# A minibinder along the strand edge of a resolvase-like protein

The binder covers an exposed strand edge on a resolvase-like protein from Streptomycetaceae, together with the loops at either end and the helices on either side. In the starting model, the binder's fourth strand pairs with that edge, while its helix lies against one flanking target helix.

Target sequence: MEYTLNHSSADRTAMYLRCYPYDTSQMATHQKKLLRQARRLGLAEPVLYLDNGVRSFGPRPALEQFLQRSADGVYKVLLVTGLFVFSIHDNEARALAEGIRSFGCEIVELPSPTRFPATGVNGADLH

Starting binder sequence: GLVAEVERTVNGRVLRIRIHLEKDSDGRRYYTAEVLARPVGASESDARLSMFSSYNEQTDDIEENVRNFIKEIETLYQ

Co-folded model of the target and the binder:
Amino acid sequence: MEYTLNHSSADRTAMYLRCYPYDTSQMATHQKKLLRQARRLGLAEPVLYLDNGVRSFGPRPALEQFLQRSADGVYKVLLVTGLFVFSIHDNEARALAEGIRSFGCEIVELPSPTRFPATGVNGADLH
Amino acid sequence: GLVAEVERTVNGRVLRIRIHLEKDSDGRRYYTAEVLARPVGASESDARLSMFSSYNEQTDDIEENVRNFIKEIETLYQ
Repeated sequence: MEYTLNHSSADRTAMYLRCYPYDTSQMATHQKKLLRQARRLGLAEPVLYLDNGVRSFGPRPALEQFLQRSADGVYKVLLVTGLFVFSIHDNEARALAEGIRSFGCEIVELPSPTRFPATGVNGADLH
Repeated sequence: GLVAEVERTVNGRVLRIRIHLEKDSDGRRYYTAEVLARPVGASESDARLSMFSSYNEQTDDIEENVRNFIKEIETLYQ
């Protein structure tokens, strides 16, 4: 099967966005960033899944639909701004990401800016 | 339940939008939309399904909330 993430024949690309509280402007901004990233990587235009004003522990109908279709093998790539879209709790976010990968769907995140303070203390400043 | 079904053309795509009104476990209303998008002139069988949800419930006027949700969706396809 296909072993590369990338090319114009891959109609099987999606993006997932979530925000809380409700904010369409933020969603549109993030969507544009993910579209640019997909183009830079030579991916097909992603199909959009979006939960606006939705907390990570409430109903997430767009995520649920993406998961159903991904389990059916529809998608090979999912673009997200970061794993935090799945949960504010890192362990939960990583677990969901692993579930998605188990369907054969790769996850591509936007590059994150560093958050280290100028003093260089790691661990988000001793949190 | 289904509260609207409309068709829009945005940026060279035909969108068939089906909007449902739902309630969460706390009784709050929210809207979901299934959007079948295809390039103008393409077959319906070529449509790609997208899903949106919105907790944008500013009024008890379902029709107004639906119109606002449709605008939100159109913005994302500009």

All structures and effects on binding described here are computed, not measured. Each round alters the incumbent, the best design so far, and substitutions carry forward only when the variant replaces it.

## The binder's sheet

The first round puts arginine in place of Tyr30, which rests against target Pro59 and Pro61 from the third strand. This is predicted to impair binding. Arginine keeps Pro61 but loses Pro59, probably because a flexible chain covers prolines less well than a flat ring does.

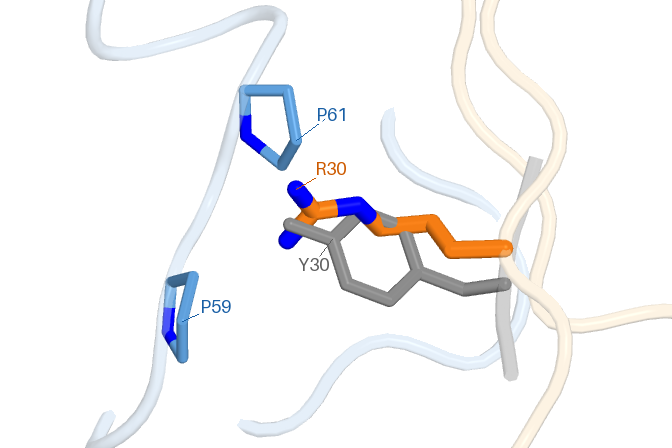
Arginine (orange) in place of binder Tyr30 (gray), with target Pro59 and Pro61 (blue). In every panel, a dashed line is a polar contact in that particular model; the description keeps to bonds found in a majority of the models.

Next comes isoleucine in place of Thr9, a first-strand residue with no lasting target contact. The substitution is predicted to impair binding. Isoleucine makes no lasting contact either, so the interface offers no explanation.

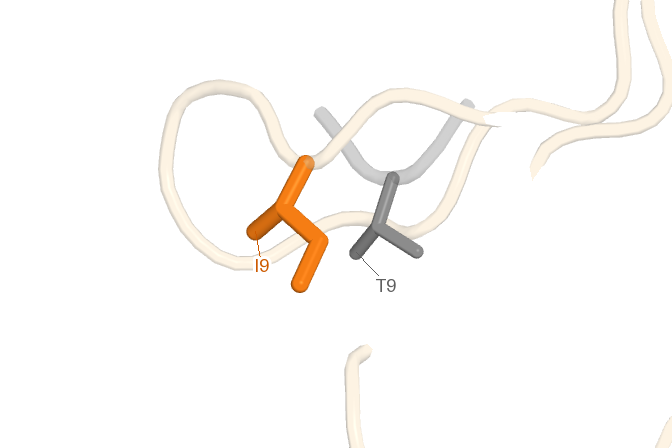
Isoleucine in place of binder Thr9, with no target residue near enough to draw.

## The paired strands and their ends

Round three tries serine in place of Met51, which hydrogen-bonds backbone to backbone with target Leu50 and lays its side chain against Tyr49, Ala62 and Gln65. It is predicted to impair binding severely, and the binder can no longer be placed reliably. Serine is presumably too short and polar to fill that space.

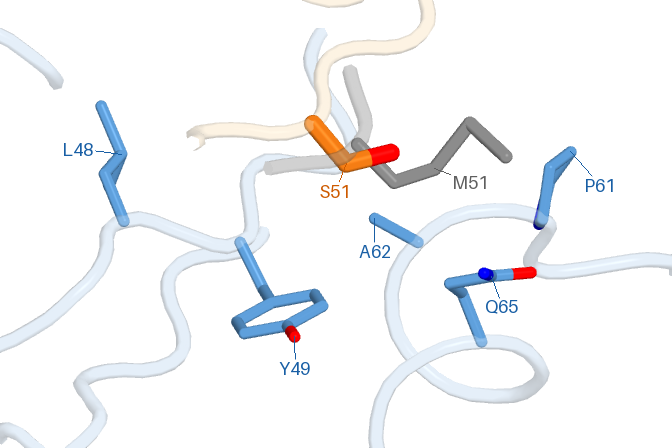
Serine in place of binder Met51, near target Tyr49, Ala62 and Gln65.

On the same strand, glutamate goes in place of Arg48, which hydrogen-bonds to the backbone of target Glu45 and leans on Val47. The model predicts greatly impaired binding and finds no convincing arrangement. Repulsion between the new carboxylate and target Glu45 is a plausible cause.

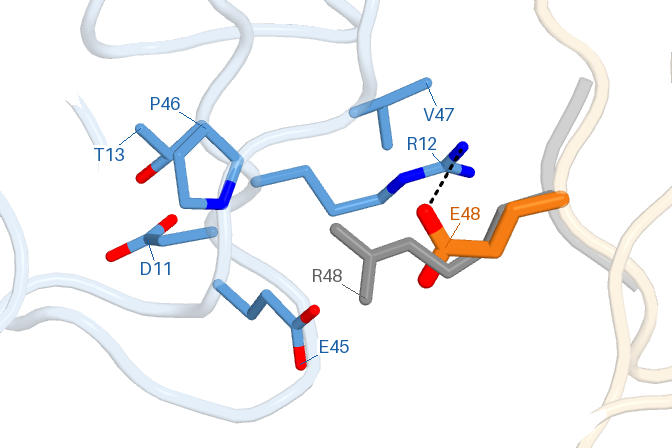
Glutamate in place of binder Arg48, near target Asp11, Glu45 and Val47.

Round five combines histidine in place of Arg13 with threonine in place of Tyr55. The arginine forms a salt bridge from the second strand to target Glu45; the tyrosine pairs with the backbone of target Asn52 and touches Gly53 and Val54. Together they are predicted to impair binding sharply, leaving the docking uncertain. Lost charge, lost ring surface or both could be responsible.

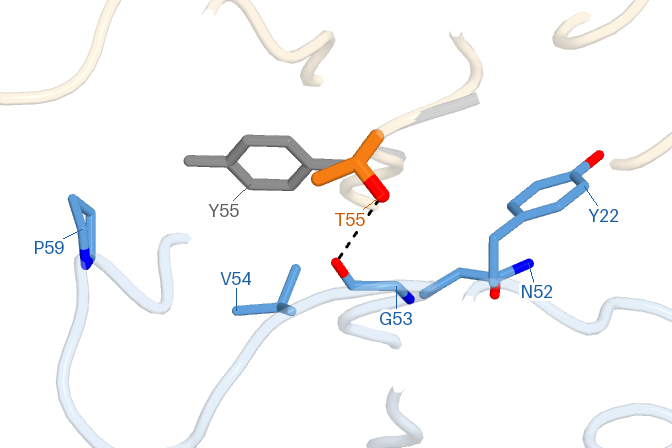
Threonine in place of binder Tyr55, near target Asn52, Gly53 and Val54.

Round six puts alanine in place of Arg48, removing the side chain that reaches target Glu45 and Val47. This is predicted to improve binding, and the variant becomes the incumbent. Alanine only grazes Val47, so the arginine's hydrogen bond seems dispensable, although the contacts do not explain the gain.

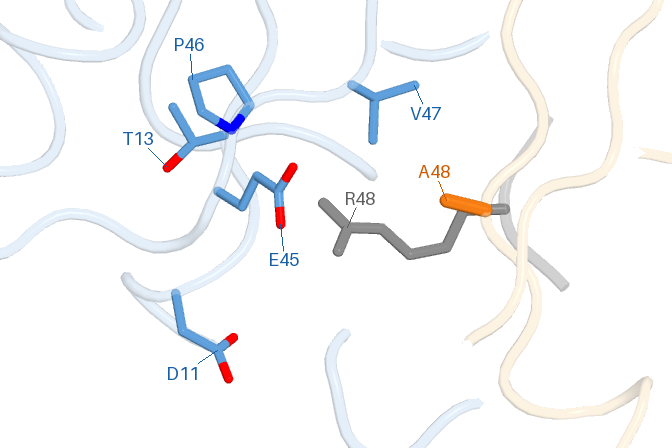
Alanine in place of binder Arg48, near target Glu45 and Val47.

## The helix and the strand margins

Aspartate in place of Gly41, a loop residue without steady target contact, comes together with tyrosine in place of Leu76. That helix residue touches target Ala28, Gln31 and Leu50, and its backbone hydrogen-bonds to Gln31. The pair is predicted to impair binding severely. With no trustworthy complex to inspect, neither substitution can be singled out.

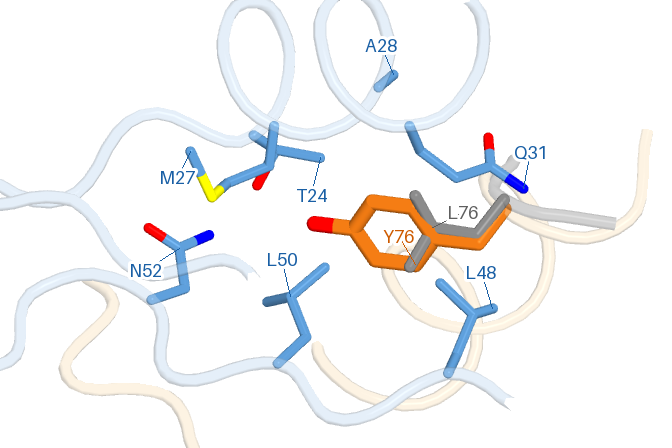
Tyrosine in place of binder Leu76, near target Ala28, Gln31 and Leu50.

Round eight tests asparagine in place of Arg13, the salt-bridge partner of target Glu45. Predicted binding is greatly impaired, and no dependable docking emerges. Because this substitution stands alone, it suggests that the long, positively charged side chain helps anchor the binder.

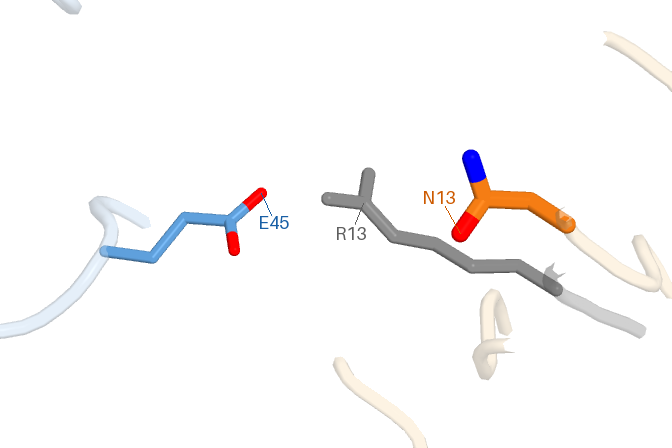
Asparagine in place of binder Arg13, beside target Glu45.

Round nine pairs glutamine in place of Arg13, again facing target Glu45, with asparagine in place of Ser54, which only brushes target Tyr22 and Asn52. This is predicted to impair binding heavily, with the binder's position unresolved. Losing the salt bridge would fit the other Arg13 variants, though the asparagine may contribute.

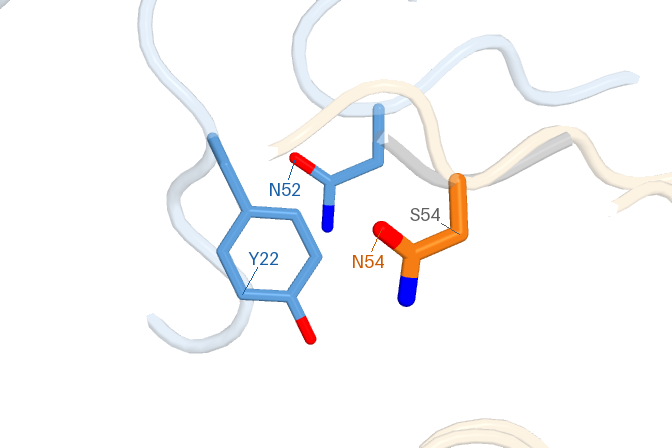
Asparagine in place of binder Ser54, overlaid on the earlier pose beside target Tyr22 and Asn52.

Valine then goes in place of Ser54 alone, at that same glancing contact with target Tyr22 and Asn52. The prediction is a large impairment of binding. The binder shifts, so that valine pairs with the backbone of target Leu50 and touches Pro61, while binder Phe52 pairs with target Leu48. Binder Asp24 and Thr32 leave the target prolines, and the new contacts apparently fail to compensate with valine at this spot.

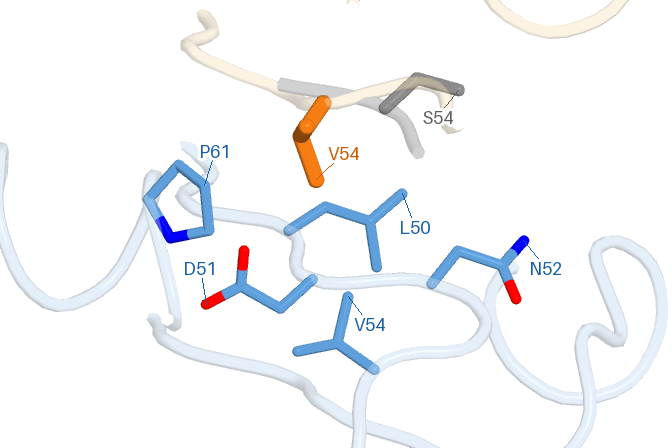
Valine in place of binder Ser54 near target Leu50, Asp51 and Pro61, with the old binder overlaid on the new pose.

Round eleven puts phenylalanine in place of Leu76, against target Ala28, Gln31 and Leu50. It is predicted to improve binding, and Phe76 joins Ala48 in the incumbent. The ring keeps those contacts and also reaches target Thr24, Met27 and Leu48, likely filling this largely nonpolar patch better in the current pose.

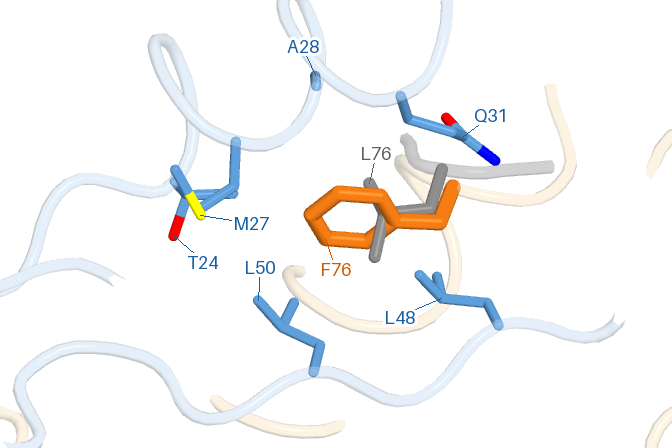
Phenylalanine in place of binder Leu76, among target Thr24, Met27, Ala28, Gln31, Leu48 and Leu50.

## The middle of the shared sheet

Round twelve tries leucine in place of Met51, which now pairs with the backbones of target Leu48 and Leu50 and touches Tyr49, Pro61, Ala62 and Gln65. This is predicted to impair binding greatly. Leucine preserves the pairing but loses Pro61 and Ala62, and binder Thr32 and Tyr55 also lose packing. A branched side chain seems unable to match methionine's reach.

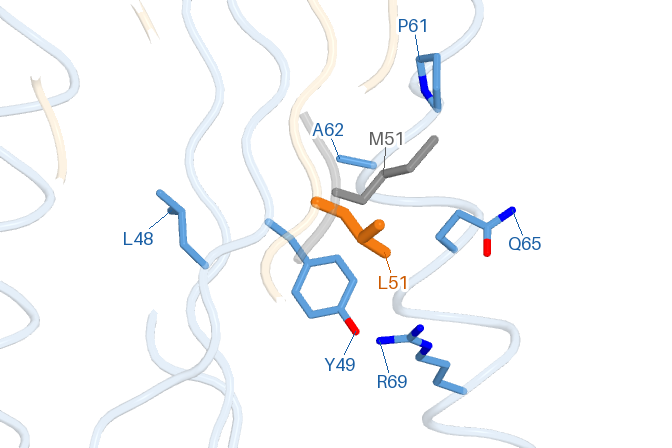
Leucine in place of binder Met51, near target Tyr49, Pro61, Ala62 and Gln65.

Next, leucine in place of Thr32, which sits against target Pro61, accompanies arginine in place of Ala48, which skims target Val47. Predicted binding is essentially unchanged, so the incumbent stays. Arginine regains its bond to the target Glu45 backbone, but leucine scarcely meets Pro61 and Gln65, binder Met51 loses some packing, and binder Tyr55 unpairs from target Asn52. Gains and losses may cancel.

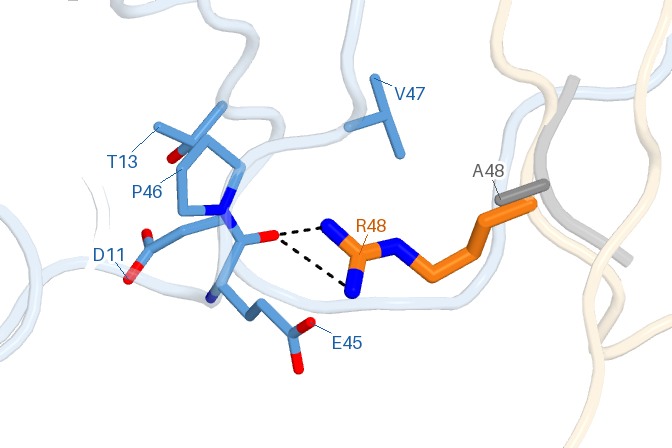
Arginine in place of binder Ala48, near target Glu45 and Val47.

Round fourteen combines arginine in place of Ala48, beside target Val47, with alanine in place of Ser53. The serine pairs with the backbones of target Leu50 and Asn52, hydrogen-bonds to Asp51 and touches Pro61. The combination is predicted to improve binding greatly, and both substitutions enter the incumbent.

The binder's strand appears to slip by one residue. Ala53 now lies against target Leu50, binder Met51 against target Leu48 and Leu50, and binder Leu49 against target Val47. Binder Ser50 pairs with the target Leu48 backbone, while Arg48 has no lasting contact. Removing the serine hydroxyl may favor this new register, but alanine is not tested alone, so the gain belongs to the pair.

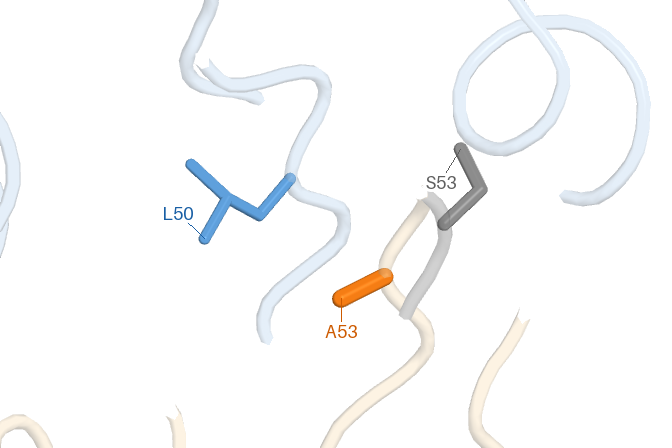
Alanine in place of binder Ser53 beside target Leu50, with the old binder overlaid on the new pose.

## The nonpolar patch under the helix

Round fifteen puts tyrosine in place of Phe76, which covers target Thr24, Met27, Ala28, Gln31, Leu48 and Leu50. Binding is predicted to stay about the same, and phenylalanine is retained. Tyrosine covers the same residues, so its hydroxyl appears tolerated. Round seven's outcome may therefore reflect the loop aspartate or the earlier pose.

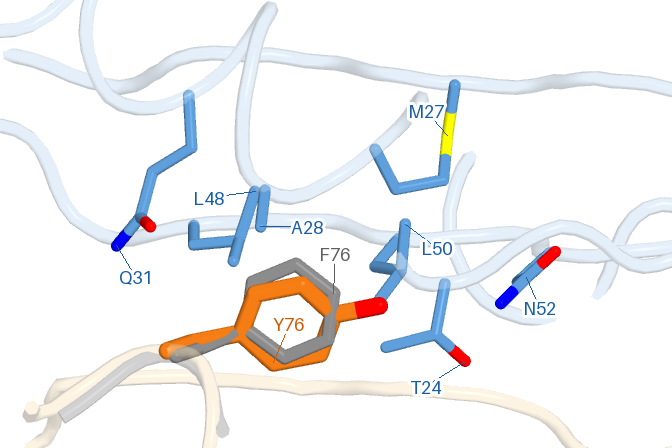
Tyrosine in place of binder Phe76, near target Met27, Gln31, Leu48 and Leu50.

Valine goes in place of Met51, whose neighbors are now target Leu48 and Leu50. This is predicted to impair binding severely. The binder moves again: valine faces target Tyr49, Ala62 and Gln65, as in the earlier register, and binder Ser50 and Phe52 unpair from target Leu48. A short, branched side chain probably cannot sustain methionine's packing.

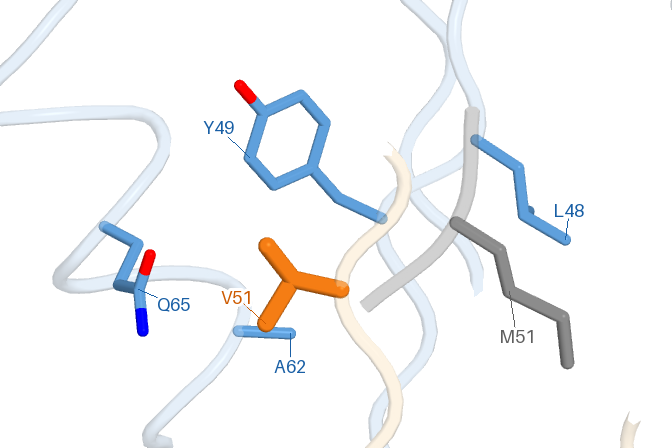
Valine in place of binder Met51 near target Leu48, Tyr49, Ala62 and Gln65, with the old binder overlaid on the new pose.

Round seventeen tries alanine in place of Thr75, a helix residue resting on target Thr24. The model predicts little change in binding, and the incumbent stands. Alanine hardly reaches Thr24, which suggests that this contact contributes little.

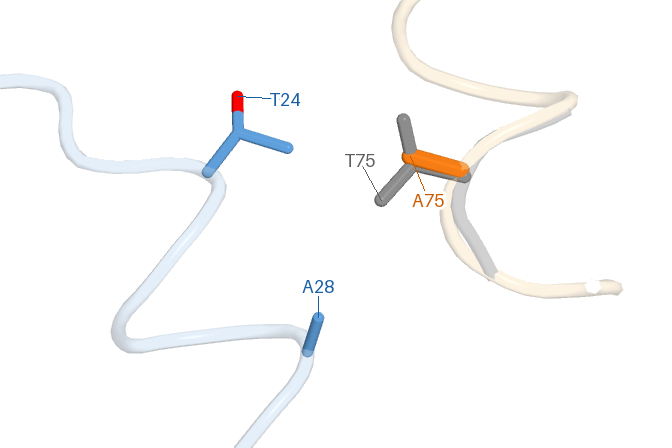
Alanine in place of binder Thr75, near target Thr24 and Ala28.

Round eighteen puts leucine in place of Phe76, whose ring spans the patch from target Thr24 to Leu50. Predicted binding holds roughly level, so phenylalanine stays. Leucine keeps target Met27, Ala28 and Gln31 but gives up Thr24, Leu48 and Leu50. The ring may matter less in this register, where the binder's strand also covers those leucines.

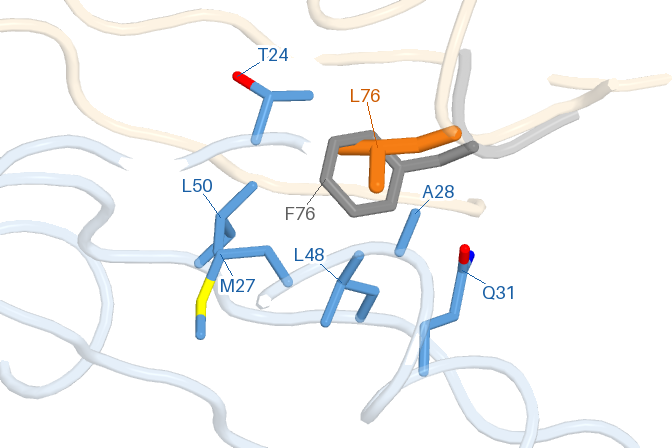
Leucine in place of binder Phe76, near target Met27, Ala28, Gln31, Leu48 and Leu50.

## The whole interface

The best design is the one from round fourteen, predicted to bind far better than the start. With Arg48 restored, it differs only by alanine in place of Ser53 and phenylalanine in place of Leu76.

Final binder sequence: GLVAEVERTVNGRVLRIRIHLEKDSDGRRYYTAEVLARPVGASESDARLSMFASYNEQTDDIEENVRNFIKEIETFYQ

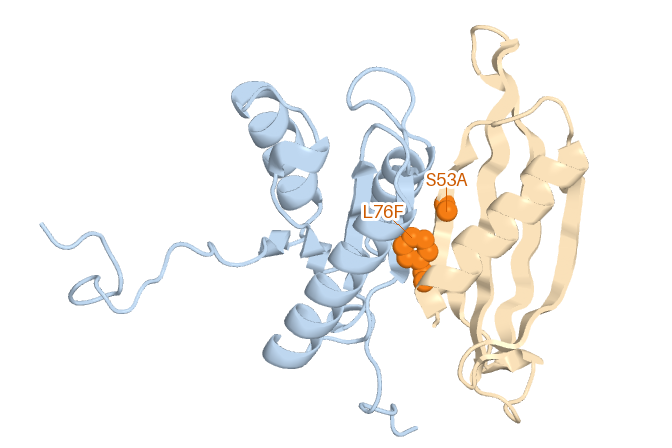
The final complex, with the target pale blue, the binder pale orange and the changed side chains, Ala53 and Phe76, as orange spheres.

The predictions favor a binder strand that pairs with target Leu48 and Leu50 through the backbones of Ser50, Phe52 and Ser54. On one face, a long, unbranched Met51 and a small, nonpolar Ala53 meet the target leucines. On the other, aromatic Phe52 covers target Tyr49, Ala62 and Gln65, while Ser54 hydrogen-bonds to target Asp51. Valine cannot make that bond, which may explain why a similar shift fares poorly in round ten.

Around this strand, the models favor arginine at binder position 13 to meet target Glu45, and a ring at position 30 against target Pro61. Binder position 76 suits a bulky, mostly hydrophobic side chain, with phenylalanine, tyrosine and leucine about equal in the final register, and position 75 tolerates alanine. In the binder, the predictions argue against removing the charge at 13, shortening or branching the side chain at 51, and placing glutamate at 48, valine at 54, arginine at 30 or, for reasons unexplained, isoleucine at 9.